# Editing a minibinder against a Rikenellaceae PepSY-like protein

The target is a PepSY-like domain-containing protein from Rikenellaceae, and the sequence used may be a single domain of it. The binding site lies mainly across β-strands and neighboring loops, with additional contacts toward the N-terminus.

Target sequence: MKKLFLFLAGTAMVAAVNAAPQKVDFDKLPKNSQEFIQKNFPKEKVKTVEMDREASWDKYTVFFNSGSQVSFEGGSGDCSQIIMENGSVPMTAIPAKIKAYVAGNYANQKIVMIQTTADGFKVGLSDKTTLEFDKEGDFTQATK

Starting binder, 63 residues in three helices: SEEEYRRVLEQLIPEFRRAGSLNSFLFELRFEFFAQGFSRIENERFAEFAERFLRERGLLPPQ

Co-folded model of the target and the binder:
């Protein structure tokens, strides 16, 4: 078992009791979220969809039979997270500047995880490298 | 080990509260564990343990 050493930056706290996930039908996703799945993951089979009640709006996570998953913000319907268990994140789901940076600087790697954050994006590569980008899609930091 | 998971989760309760949901919390940790080389199976075990731990502490509603 690997040793776990975690240092997380403190942020302003909002005291809330987190909701447990609820299973919902795929058609409960925002329409643009449904279209995102159909466009970018046409060969994946949806296993379950979970809804998480959060303070501002609900969040949704689509779990595929493959073990891959995709999350969406309930308010906007925008994709916030993609985790691939096999293969890479579809190229059509990746912002162009991030795609270009990885192709230019990590040509032999695949993007297997991507998350939208408050400050931009986090990207996980097949060799376990984590890359960070700002909101404009410009590279800021690598961690291995 | 479950003792190690418990110690880590004790320290992360403030981060869980900030995340707003179990799935958001687990995804944030996925990048940390990814960097540490955790396998899919190890991530699944941690997620299962984390859910039970948080539920036992009253931080998630009962099933």
């Amino acid at each position: 078992m690997k040793k776990l050493f975690l240092f997380l930056a403190g942020t302003a706290m909002v005291a809330a009791v987190n909701a447990a996930p609820q299973k919902v039908d795929f058609d409960k996703l925002p329409k643009n979220s449904q279209e995102f799945i159909q466009k970018n993951f046409p060969k994946e089979k949806v296993k379950t969809v979970e809804m998480d009640r959060e303070a501002s709006w609900d969040k949704y996570t689509v779990f595929f039979n493959s073990g891959s998953q995709v999350s969406f913000e309930g308010g906007s319907g925008d994709c916030s997270q993609i985790i691939m268990e096999n293969g890479s994140v579809p190229m059509t789901a990746i912002p162009a500047k991030i795609k270009a940076y990885v192709a230019g600087n990590y040509a032999n790697q695949k993007i297997v995880m991507i998350q939208t954050t408050a400050d931009g994006f986090k990207v996980g590569l097949s060799d376990k490298t984590t890359l960070e980008f700002d909101k404009e899609g410009d590279f800021t930091q690598a961690t291995k | 080990s479950e003792e190690e998971y418990r110690r880590v989760l004790e320290q992360l309760i403030p981060e869980f509260r900030r995340a707003g949901s179990l799935n958001s919390f687990l995804f944030e940790l996925r990048f940390e564990f990814f960097a540490q080389g955790f396998s899919r199976i190890e991530n699944e075990r941690f997620a299962e343990f984390a859910e039970r731990f948080l539920r036992e502490r009253g931080l998630l509603p009962p099933q």

All structures and changes in binding described here are computed predictions, not measurements. Each mutant is made from, and compared with, the baseline, meaning the best design so far. Edits always refer to the binder, and target residues are identified as such.

## S24A and R40W

Problem: Do S24A and R40W together compromise recognition of the target?

Solution: Yes, predicted recognition is severely compromised. In the baseline, S24 on helix 2 hydrogen-bonds to target E54, and R40 on helix 3 forms a salt bridge with target E85. Alanine lacks the hydroxyl and tryptophan lacks the charge, so either loss could explain why the mutant has no reliable pose. Neither edit is kept.

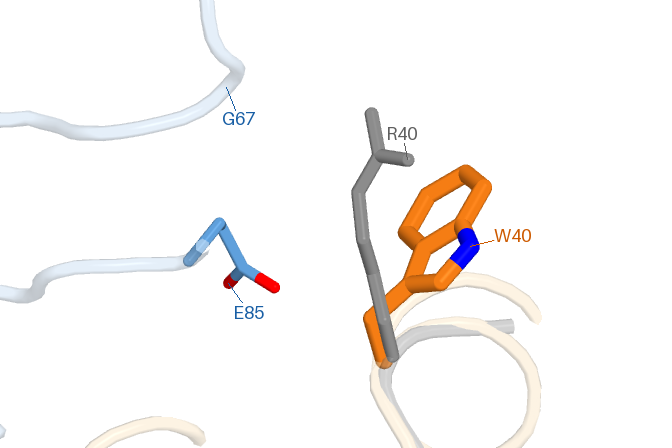
R40W is overlaid on the baseline pose near target G67 and E85, with the old side chain gray, the new one orange and target residues blue. Only one of the repeated predictions is pictured each time, with dashes for its possible hydrogen bonds; the text counts only contacts that most of the models share.

## S24N

Problem: Does S24N leave the target bound more firmly than the baseline does?

Solution: No, far less firmly, according to the prediction. Asparagine can also donate hydrogen bonds, yet this mutant cannot be placed with confidence. The bond to target E54 probably depends on serine's small size and the position of its hydroxyl, so S24 stays.

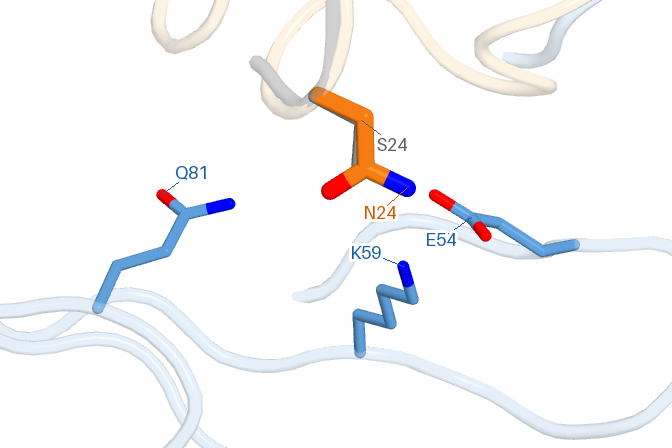
S24N is overlaid on the baseline pose beside target E54, K59 and Q81.

## Q36W

Problem: Is Q36W an upgrade?

Solution: No, it is a large predicted downgrade and is discarded. Q36 on helix 2 only grazes target residues K2 to L6, and the mutant has no dependable pose. Such light contacts do not explain the loss, though a bulky ring may be hard to accommodate.

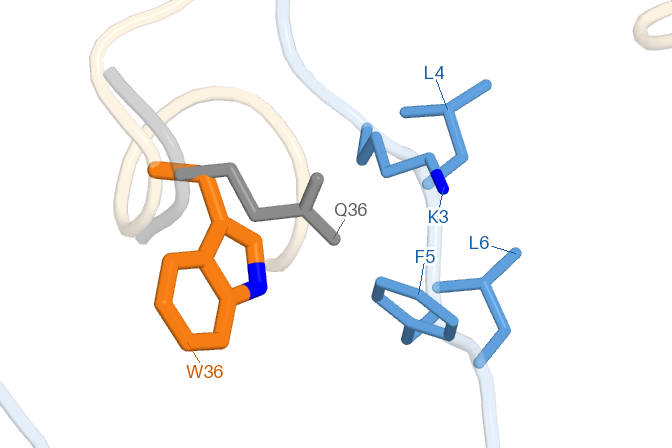
Q36W is superimposed on the baseline pose near target K3, L4, F5 and L6.

## A35E

Problem: Explain how A35E changes binding to the target.

Solution: It sharply erodes predicted binding. A35 on helix 2 lightly touches target K128 and T130. Glutamate might seem a natural partner for that lysine, but no convincing complex emerges. There may be too little room for a long polar side chain, and alanine is retained.

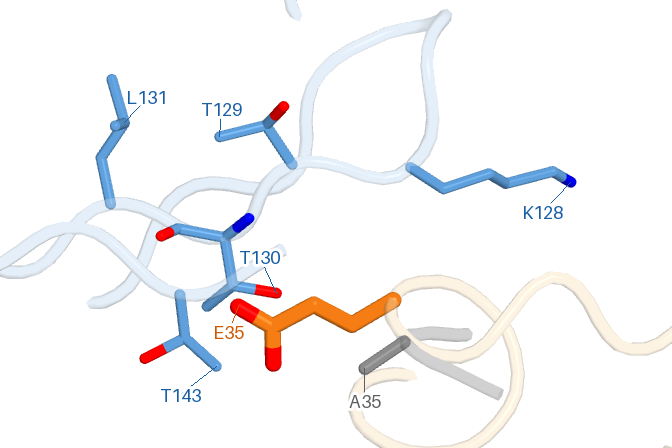
A35E is overlaid on the baseline pose near target K128, T129 and T130.

## F31E

Problem: You are deciding whether to order the F31E mutant. Does it bind better or worse than the baseline?

Solution: Much worse; computed binding drops steeply. F31 on helix 2 rests against target M113, Q115, K122, V123 and T130. Glutamate gives no trustworthy pose, probably because it removes broad aromatic packing and puts a charge where shedding water is costly. F31 stays.

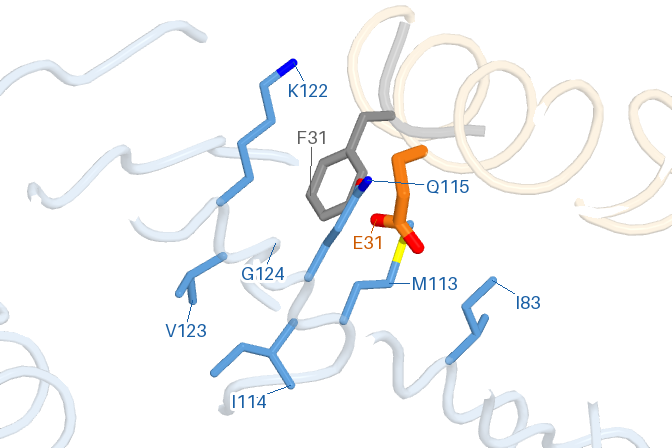
F31E is laid onto the baseline pose among target M113, Q115, K122 and V123.

## R30M and R40N

Problem: Do R30M and R40N compromise recognition of the target?

Solution: Yes, modelled recognition is compromised, and both edits are dropped. R30 on helix 2 lies against target I83 and, like R40, forms a salt bridge with target E85. The mutant's placement is uncertain. Removing both positive partners of that glutamate is a plausible cause, but the two edits cannot be judged separately.

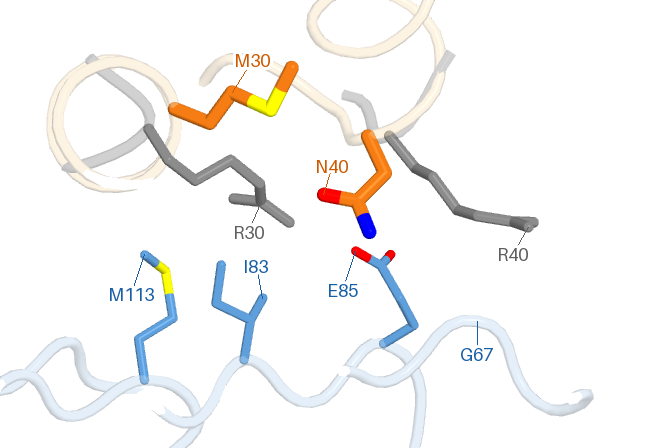
R30M and R40N are overlaid on the baseline pose near target G67, I83, E85 and M113.

## R30D

Problem: Is the target held more firmly with R30D than with the baseline?

Solution: No, it is predicted to be held far less firmly, with no well-defined pose. Aspartate is probably too short to reproduce arginine's packing on target I83, and it would repel target E85 where arginine attracts it. R30 remains.

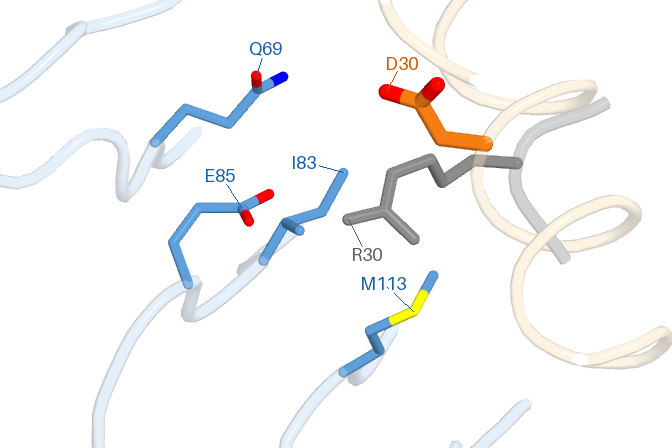
R30D is superimposed on the baseline pose beside target Q69, I83 and E85.

## F31L and Q36F

Problem: Is the pairing of F31L and Q36F an upgrade?

Solution: No, it is a major computed downgrade, and the starting design remains the baseline. Leucine offers less surface than F31 to the patch around target M113, while Q36F puts a ring near the target's N-terminal segment. The pose is unreliable. Either edit could be responsible, since single edits at both positions also fare badly.

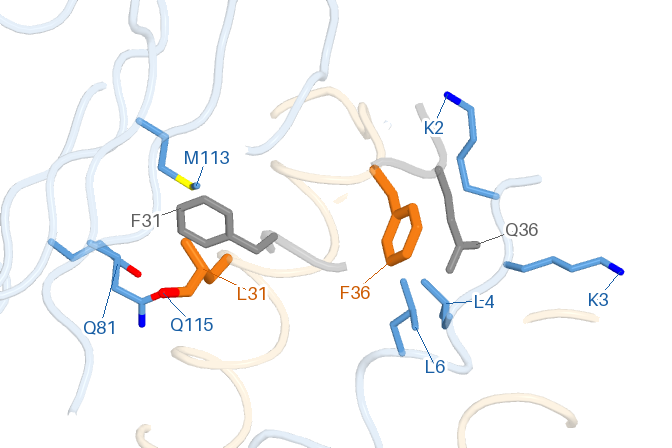
F31L and Q36F are shown with target K2, L4, L6, M113 and Q115.

## E4R and F27N

Problem: Briefly, how do E4R and F27N change binding to the target?

Solution: They greatly boost predicted binding, and both enter the baseline. F27 on helix 2 packs against target Q81, I83 and Q115. N27 instead hydrogen-bonds to target T61, Q69 and S71, while touching target Q81 and making a backbone hydrogen bond with it. This polar strand surface appears to suit a small amide.

On helix 1, E4 bonds to the backbone of target L4, whereas R4 has no lasting contact. Binder V8 and L12 also lose their packing on the target's N-terminal segment. Meanwhile, binder L22 gains a backbone bond with target A19, and binder P61 meets target V17. The N27 network is the likelier source of the gain, but neither edit is tested alone.

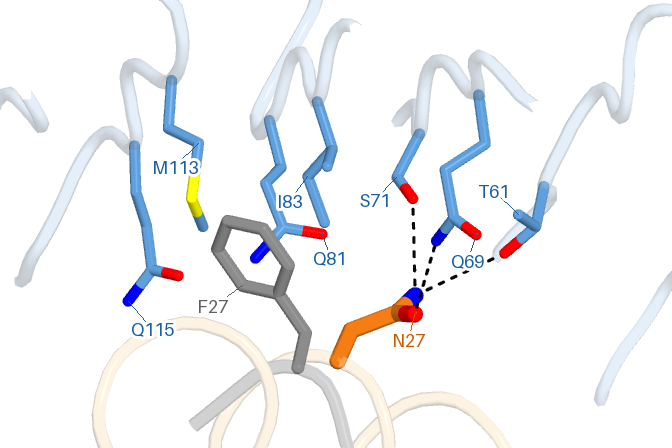
F27N is shown with target T61, Q69, S71 and Q81.

## G20N

Problem: You are considering ordering G20N. Does it bind better or worse than the baseline?

Solution: Far worse; predicted binding falls, so glycine stays. G20, in the loop before helix 2, only brushes target N18, A19, R53 and E54, and the mutant cannot be positioned reliably. Those contacts explain little, but the turn may need backbone angles that glycine adopts most easily.

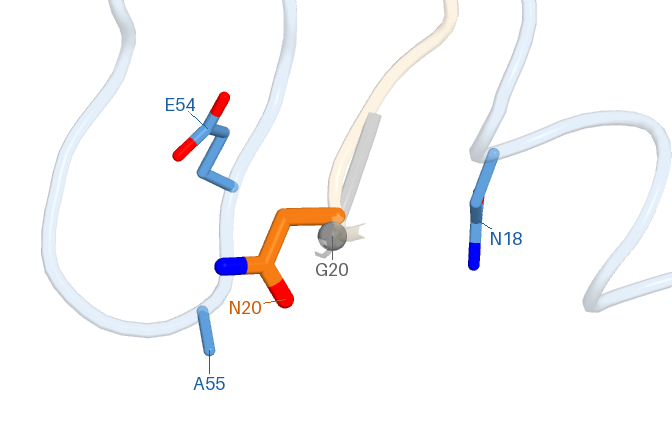
G20N is shown near target N18, E54 and A55.

## R30S and F34L

Problem: Does combining R30S with F34L compromise recognition of the target?

Solution: Yes, recognition is expected to suffer badly, and the pair is discarded. In this baseline, R30 hydrogen-bonds to target Q69 and leans on target I83, while F34 on helix 2 covers target V112, M113, G124 and K128. No credible pose results. Serine probably cannot match arginine's reach, although leucine may contribute to the loss.

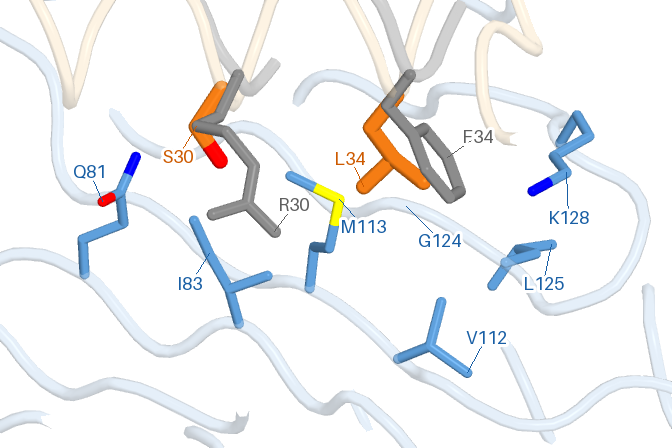
R30S and F34L are overlaid on the baseline pose near target I83, V112, M113 and K128.

## F16H and N27K

Problem: Do F16H and N27K leave the target bound more firmly than the baseline does?

Solution: No, much less firmly in the prediction, so neither is kept. F16 on helix 1 contacts target N18, and N27 bonds to target T61, Q69 and S71. The mutant has no assured pose. Lysine is long and its side chain cannot accept hydrogen bonds, so it plausibly disrupts that network; histidine's share is unknown.

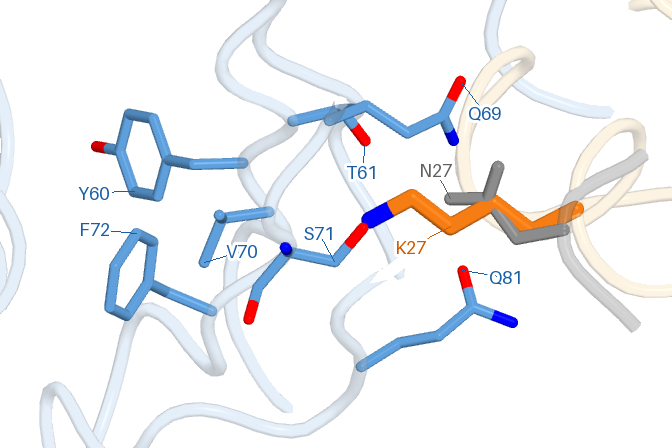
N27K is laid onto the baseline pose among target T61, Q69, S71 and Q81.

## A35Q

Problem: Does A35Q count as an upgrade?

Solution: No, it is a steep predicted downgrade. Alanine's glancing contact with target K128 and T130 gives way to an uncertain pose. Because neutral glutamine fares poorly just as glutamate does, size seems a better explanation than charge. A35 stays.

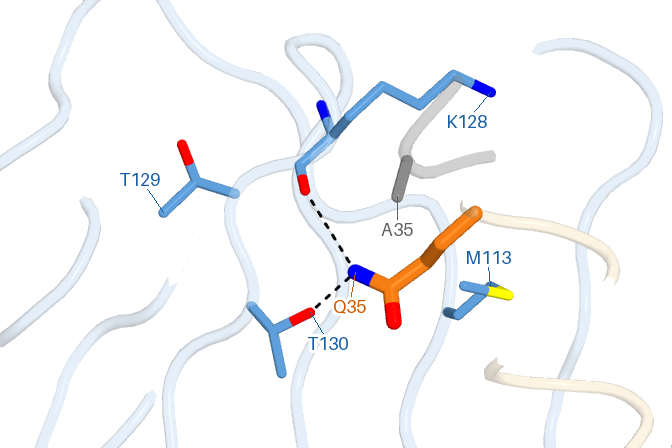
A35Q is shown with target M113, K128, T129 and T130.

## F16Y

Problem: What does F16Y do to binding?

Solution: It boosts predicted binding and joins the baseline. Like phenylalanine, Y16 packs against target N18 and makes a backbone hydrogen bond to it. Binder L22 loses its backbone bond with target A19, and binder L59 and L60 lose contacts with target N18. The added hydroxyl has no evident target partner, so the contacts leave this gain unexplained.

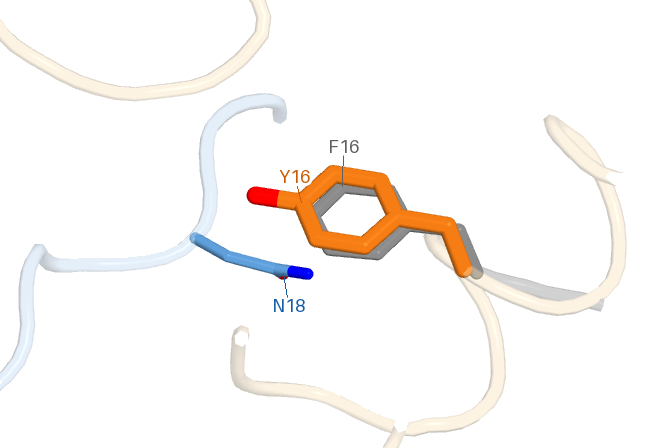
F16Y is shown beside target N18.

## F34V and F38W

Problem: Before you order F34V with F38W, does this mutant bind better or worse than the baseline?

Solution: Better; computed binding improves, and both edits carry forward. Of F34's four target partners, V34 keeps only M113. Position 38, in the loop after helix 2, makes no persistent target contact with either ring.

Elsewhere, binder R30 gains a hydrogen bond to the backbone of target G67 and packing against target Q69. Binder E32 gains a salt bridge with target K122, while binder P61 loses contact with target A20. The smaller valine may let helix 2 settle differently, but an indirect effect of tryptophan is also possible.

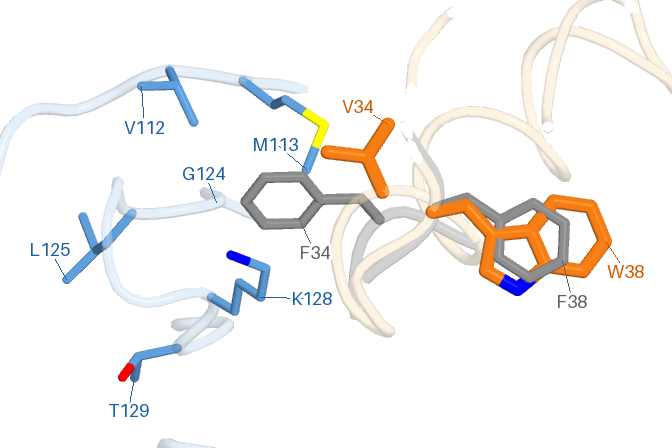
F34V and F38W are shown with target V112, M113, G124 and K128.

## S21K and E28S

Problem: Do S21K and E28S compromise recognition of the target?

Solution: Yes, predicted recognition is heavily compromised, and the baseline stands. Loop residue S21 nestles against target D52 and E54, hydrogen-bonding to the latter. E28 on helix 2 bonds to target Q115 and forms a salt bridge with target K122. The mutant yields no dependable complex. Lysine may be too large despite its complementary charge, or losing E28's salt bridge may be enough.

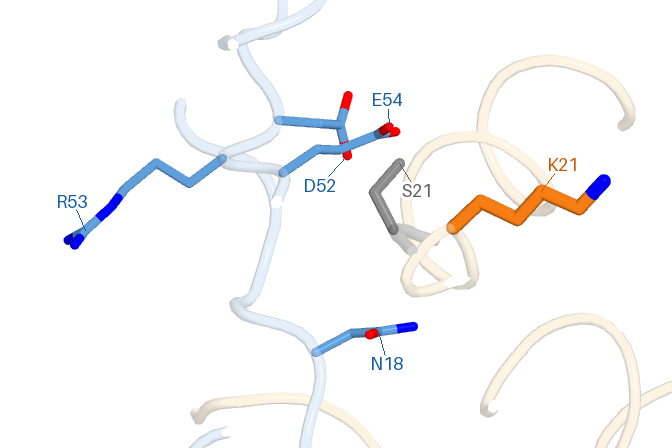
S21K is overlaid on the baseline pose near target N18, D52, R53 and E54.

## L22Y

Problem: Is the target bound more firmly with L22Y than with the baseline?

Solution: No, modelled binding is far less firm. L22, at the start of helix 2, sits against target P21, and tyrosine leaves the pose unresolved. A larger, rigid ring with a polar tip may fit this hydrophobic contact poorly. Leucine is retained.

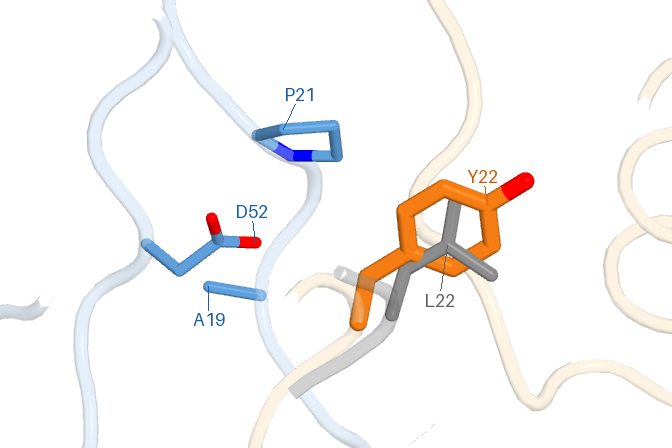
L22Y is superimposed on the baseline pose beside target A19, P21 and D52.

## E28K

Problem: Is E28K an upgrade?

Solution: No, it is a large predicted downgrade and is not kept. The hydrogen bond to target Q115 and the salt bridge with target K122 disappear, and K28 merely skims target Q81. Target D52 trades a hydrogen bond with binder N23 for one with binder S21, and binder P61 loses contact with target A19. Reversing the charge beside target K122 is the likely cause.

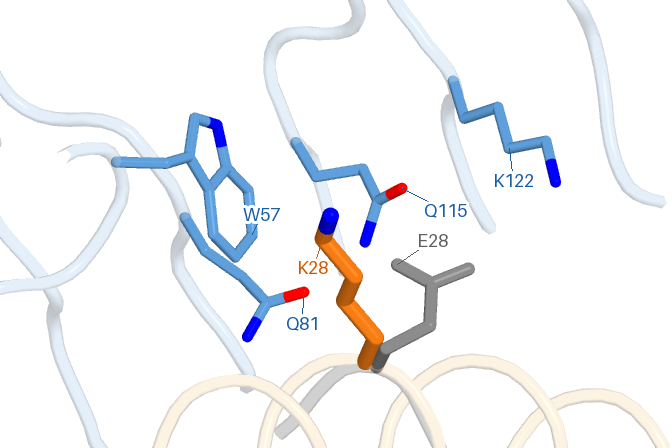
E28K is shown with target W57, Q81, Q115 and K122.

## What this target wants from a binder

The best design carries E4R, F16Y, F27N, F34V and F38W, and is predicted to bind far better than the starting design.

Final sequence: SEERYRRVLEQLIPEYRRAGSLNSFLNELRFEFVAQGWSRIENERFAEFAERFLRERGLLPPQ

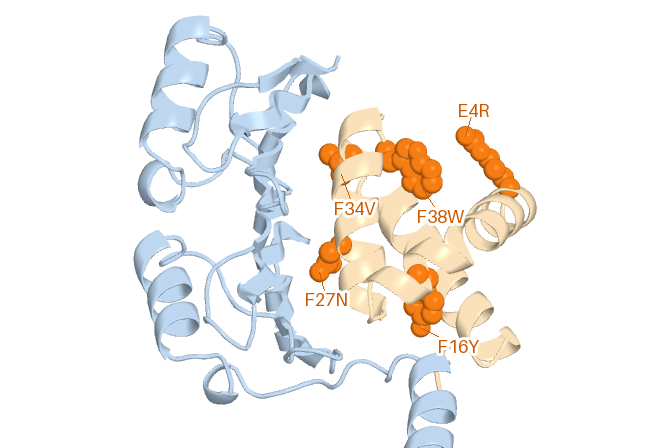
The final complex shows the target in pale blue and the binder in pale orange, with side chains that differ from the start as orange spheres.

The predictions favor an interface carried by helix 2 and the loop before it. Small polar residues, S21, N23 and S24, hydrogen-bond to the acidic patch of target E50, D52 and E54. An amide at binder position 27 suits target T61, Q69 and S71. Complementary charges flank it: R30 pairs with target E85, with binder R40 alongside, while E28 and E32 pair with target K122.

For packing, the predictions favor binder F31 against the patch around target M113, binder L22 against target P21, and binder Y16 against target N18. Valine serves at position 34, at least in combination with W38.

They disfavor enlarging binder G20 or A35, replacing S24, reversing the charge of E28 or R30, introducing a charge at position 31, and placing aromatic rings at positions 22 or 36. Even positions with very little target contact, such as 20, 35 and 36, are predicted to be sensitive to change.